Researcher: The target is a bacterial polymerase beta nucleotidyltransferase domain-containing protein.

Target sequence: MIRDNVKLPDDVLTRIPSLVNSLAGAKDVAALYSFGSLAKNKLGPLSDLDFGILISPQVTKKECIDKQLELVGVFTESLKTEEVDLVFMNHAPLNIAFQILKTGKLLLCNDRRSLIDFRENVVRSYLDFCFIRDAFDSVFLKGIGYHG

Starting minibinder: NNSEDDEDAALLRRLFIKIIKGLATEEVKELVDKYKDEPGAKQVIDDFRNYIFRQLMDAVALLAQGMSEDDAVAQIVGEAKAELRRMFEEAAAN

Co-folded model of the target and the binder:
């Protein structure tokens, strides 16, 4: 599809708090981020609205596609635009998930345990245990003279 | 792309090293020396390593908010010193 210049509704930013509130306490959404131009306060009329969603671990693989489609509908209806990019962080490439965590803005956290676990898994994919243990032992423990 | 992954890994390694270097002070040595012979001290040290690891994404978030690496590291180090004291005090009370 060749996309013509599609402008965001003038009032789209005013709709985001209501959207976030509508997702508060939802069992299938563990966390919500904005990222990209939205999170940087550089949103232009032709921008896409970039959101990262962490789906709850209770949502099965079989249910996941249906939940993703439902969430696309919720966002586009609430924001009155189709110019919404939802990244489902559970299945995103590692570099994309890390960029959302690094540069995004956390808008909602329904399940803090799941978000902490996800953040730890992303970092652990970059830093192996041997590096962490060896650095902690050689820099910290040796630096304070601990021989535990 | 691989070069972005390498830069992200380098950032996380650099932050981890800066934080644990900032914690290797005389103040922390005295704290650890005070409790090192208590039952559970080895477990506190292992738990503290995991605590520091968990703080890396908080450090990254501070950088994303515009904080310098030095200021972000200093904040995490200050919080970690207080947490280490709490962890030792809890272990000794049990």

Modeller: Every structure and effect on binding here is predicted by computation, not measured.

Researcher: What does L23V, in the binder's first helix, do?

Modeller: It is predicted to be tolerated, with no gain, so the starting design remains the current lead. Valine rests against target F140 as leucine does, suggesting that a shorter hydrophobic side chain suffices.

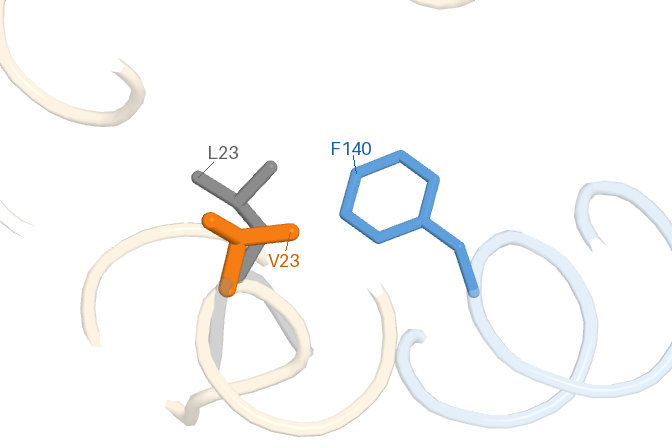
L23V beside target F140, with the old side chain gray, the new one orange and target residues blue. In every panel, a dashed line is a polar contact in that particular model; only those that persist from model to model count as bonds in the text.

Researcher: And reversing a charge in that helix with E4K?

Modeller: The predicted effect is neutral, and glutamate stays. It only grazes target N95, and lysine finds no lasting partner, so little seems to depend on this charge.

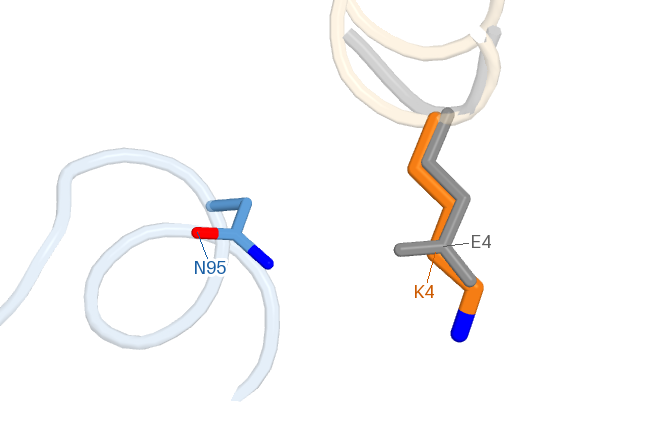
E4K with target N95.

Researcher: How does A24G, in the following loop, fare?

Modeller: It is predicted to be tolerated but is not adopted. Alanine lies against target F140 and G143. Glycine removes its methyl group and frees the backbone, but this candidate's placement is too uncertain to interpret its contacts.

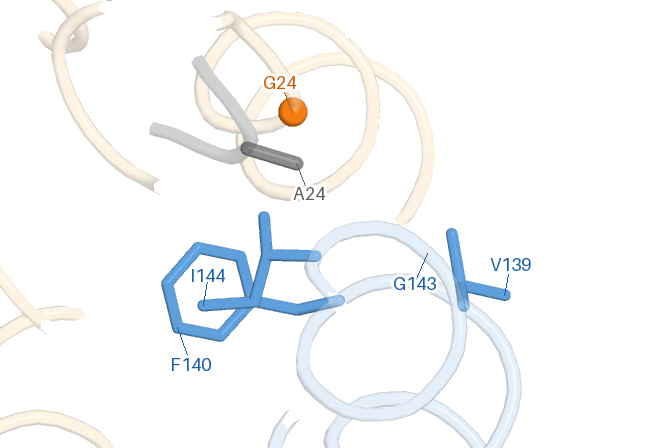
A24G among target V139, F140, G143 and I144.

Researcher: What about L56A in the third helix?

Modeller: Predicted stability is about the same, so leucine stays. Its faint contacts with target V123 and L127 disappear with alanine, and the binder shifts. Binder R13 gains a salt bridge to target D128 while binder D8 loses one to target K102, among other losses, so the changes may offset each other.

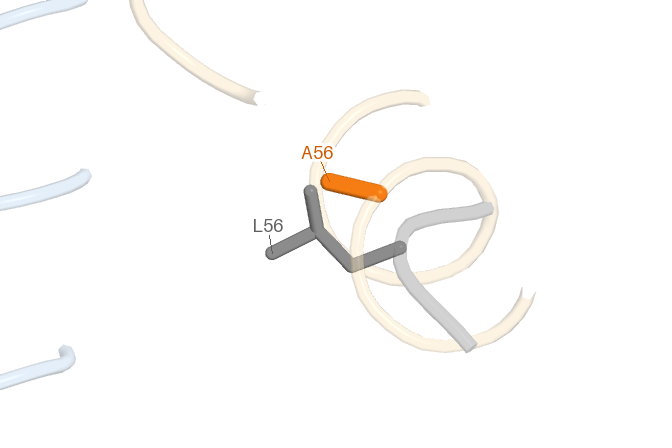
L56A, with the old binder overlaid on the new pose.

Researcher: What happens with F53V, in the same helix?

Modeller: It is predicted to stabilize the complex greatly, and this candidate becomes the current lead. Valine keeps phenylalanine's contacts with target V123, R124 and I132. Nearby, binder N50 gains a hydrogen bond to target R124, and binder F16 and V60 reach target F131 and F98, respectively, though some first-helix contacts are lost. The aromatic ring may be too bulky here, with valine letting the surrounding surfaces fit better.

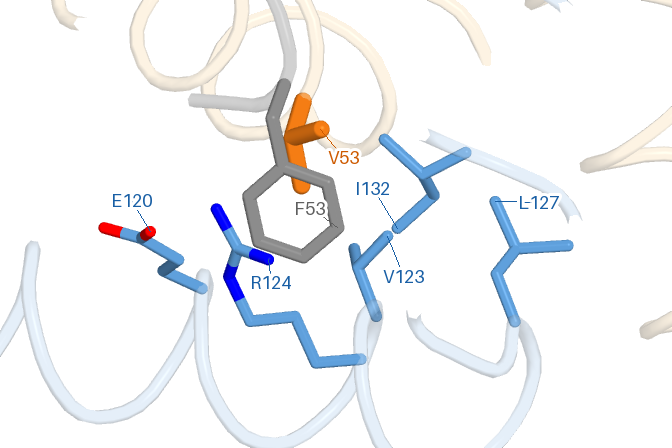
F53V with target E120, V123, R124, L127 and I132.

Researcher: And A61Q, two turns farther along?

Modeller: The predicted effect is positive, so it joins F53V in the current lead. Alanine scarcely reaches target K102, whereas glutamine lies against it and hydrogen-bonds to the backbone of target L101. The added length and polar tip plausibly explain the gain.

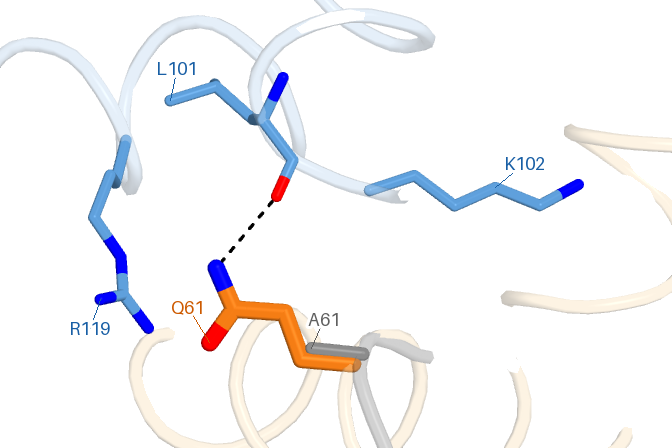
A61Q with target L101, K102 and R119.

Researcher: Between those positions, what does M57E do?

Modeller: It is predicted to be severely damaging and is dropped. Methionine nestles among target F98, L101, R119 and V123. The glutamate candidate cannot be placed reliably, but burying a charge in this largely hydrophobic patch is probably costly, even beside an arginine.

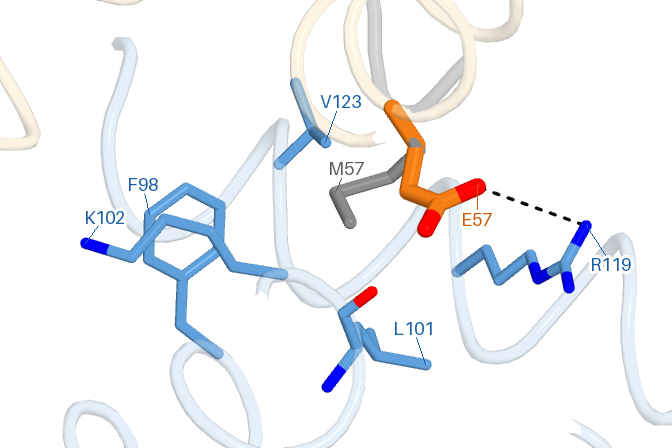
M57E among target F98, L101, K102, R119 and V123.

Researcher: And M57V at the same site?

Modeller: It is predicted to destabilize the complex, though less severely, so methionine stays. Valine keeps only the contact with target R119. Being hydrophobic is apparently not enough: the side chain also seems to need methionine's reach.

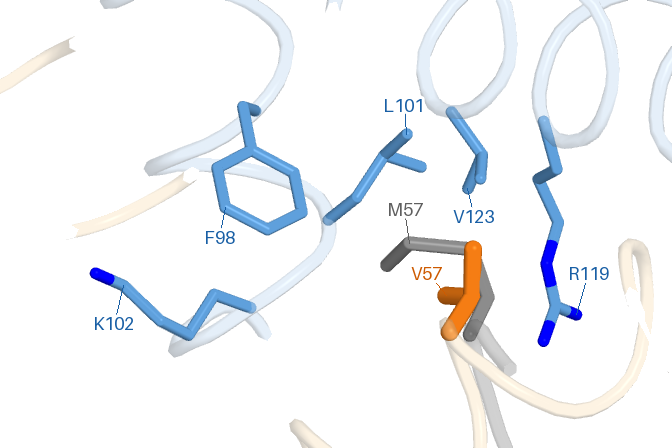
M57V among target F98, L101, K102, R119 and V123.

Researcher: Back in the first helix, how does D8N fare?

Modeller: This substitution is predicted to be highly advantageous and enters the current lead. Aspartate, in the preceding lead, forms a salt bridge with target K102. Asparagine gives that up, stays against target F98 and Y126, and hydrogen-bonds to the tyrosine. Binder E4 also gains a hydrogen bond to target N95, and binder L12 regains contact with target V123. A neutral amide may suit these aromatic neighbours because it sheds water more easily than a carboxylate.

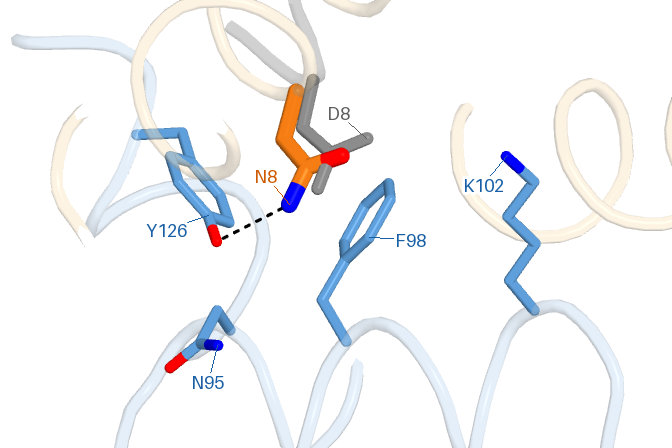
D8N with target N95, F98, K102 and Y126.

Researcher: What about V28A in the second helix?

Modeller: The predicted effect is neutral, and valine is retained. Both residues touch target F140, so the extra bulk appears dispensable.

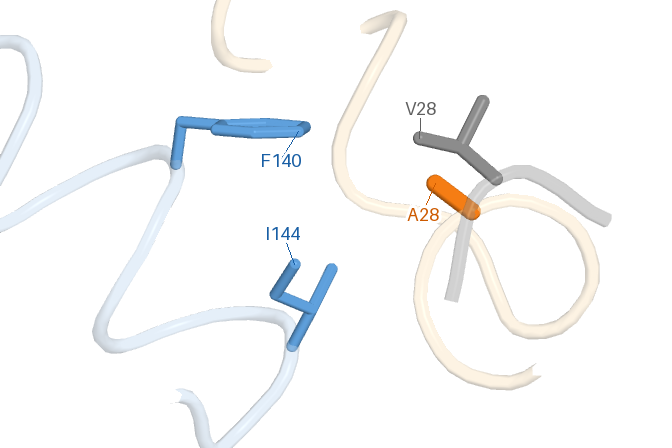
V28A with target F140 and I144.

Researcher: What comes of F48Y in the third helix?

Modeller: It is predicted to be tolerated, leaving the current lead unchanged. Either ring sits against target F136 and F140. Binder I52 gains contact with target F136, but the added hydroxyl brings no evident benefit.

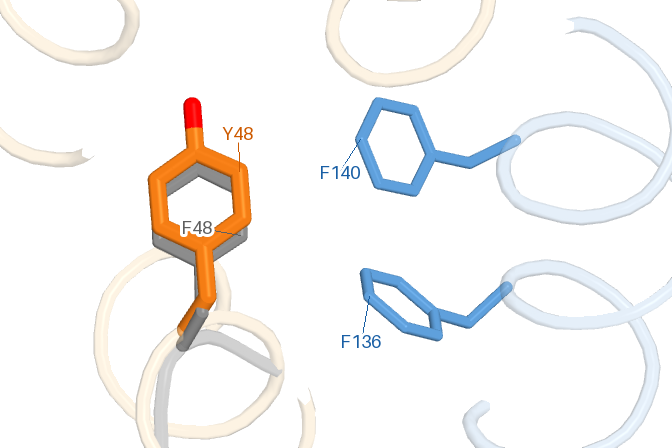
F48Y with target F136 and F140.

Researcher: And K29I in the second helix?

Modeller: Predicted stability hardly moves, so lysine stays. Isoleucine preserves the contact with target I144. Elsewhere, binder A24 loses touch with target F140 and binder R54 loses its salt bridge to target E120, without a clear penalty.

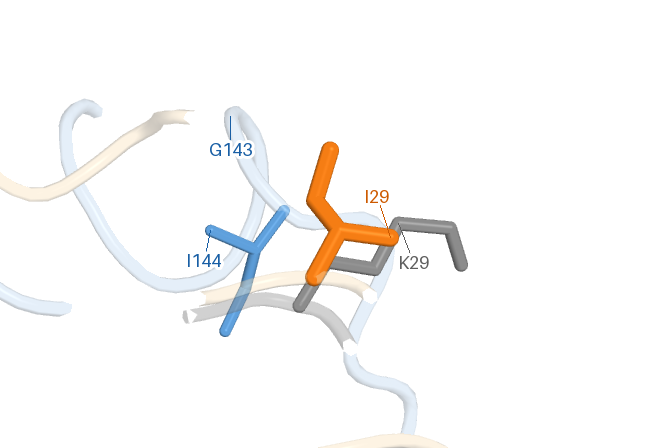
K29I with target G143 and I144.

Researcher: How does K29R compare with the current lead?

Modeller: Its predicted effect is also neutral, and it is not kept. Arginine meets target I144 too, suggesting that a stretch of hydrocarbon serves here, whatever the charge.

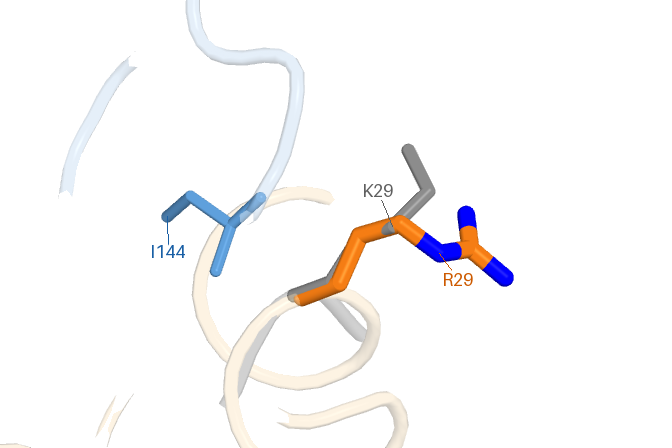
K29R with target I144.

Researcher: What does A64D do in the third helix?

Modeller: It is predicted to be tolerated, without displacing the current lead. Alanine touches target K102, and aspartate reaches target T103 as well. No salt bridge to the lysine appears, which may be why the charge adds nothing.

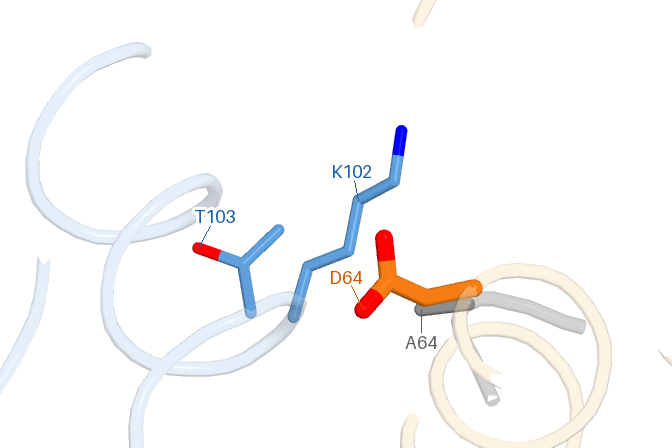
A64D with target K102 and T103.

Researcher: And N1M, at the binder's amino terminus?

Modeller: The predicted effect is neutral, so asparagine remains. It only brushes target N95, and methionine makes no consistent contact, as might be expected at a loose chain end.

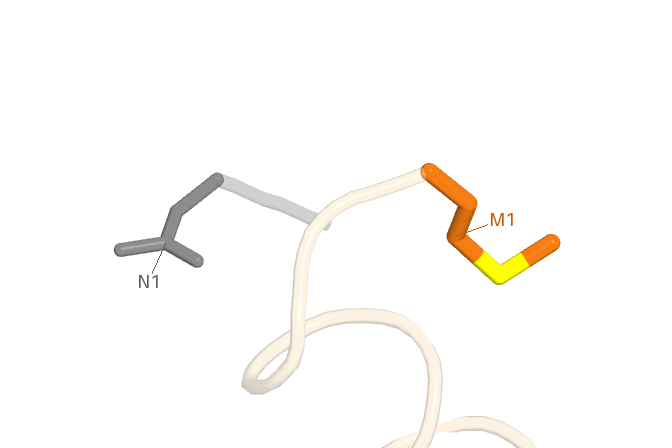
N1M, with the old binder overlaid on the new pose.

Researcher: Which candidate is best overall?

Modeller: The one carrying F53V, A61Q and D8N. Its interface is modelled with confidence, and its complex is predicted to be far more stable than the starting one.

Its sequence: NNSEDDENAALLRRLFIKIIKGLATEEVKELVDKYKDEPGAKQVIDDFRNYIVRQLMDAVQLLAQGMSEDDAVAQIVGEAKAELRRMFEEAAAN

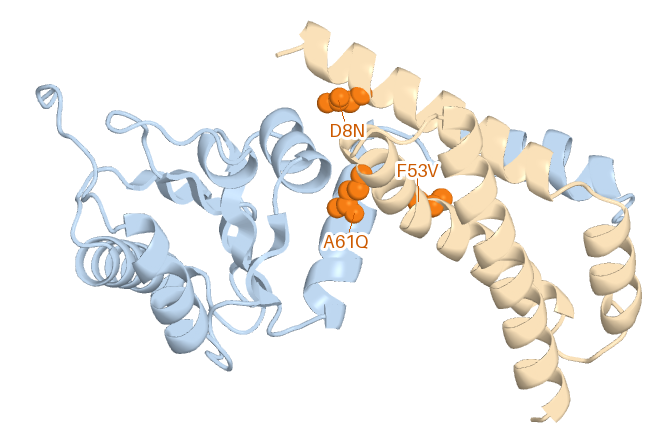
The whole final complex, with the target pale blue, the binder pale orange and side chains that differ from the start as orange spheres.

Researcher: So what does this target want from a binder?

Modeller: The predictions favor a broad hydrophobic face. Binder L12, F16, I20, I45 and F48 cover a target surface rich in aromatics, including F98, Y126, F131, F136 and F140, although of those binder positions only 48 is varied here.

The clearest preferences are for compact valine over phenylalanine at binder position 53, long, hydrophobic methionine at 57, a neutral amide at 8 beside target Y126, and glutamine at 61 to reach the backbone of target L101. The substitutions tried at 1, 4, 23, 24, 28, 29, 48, 56 and 64 make little difference. The predictions argue against a bulky ring at 53, a negative charge at 8 or 57, and a short side chain at 57 or 61.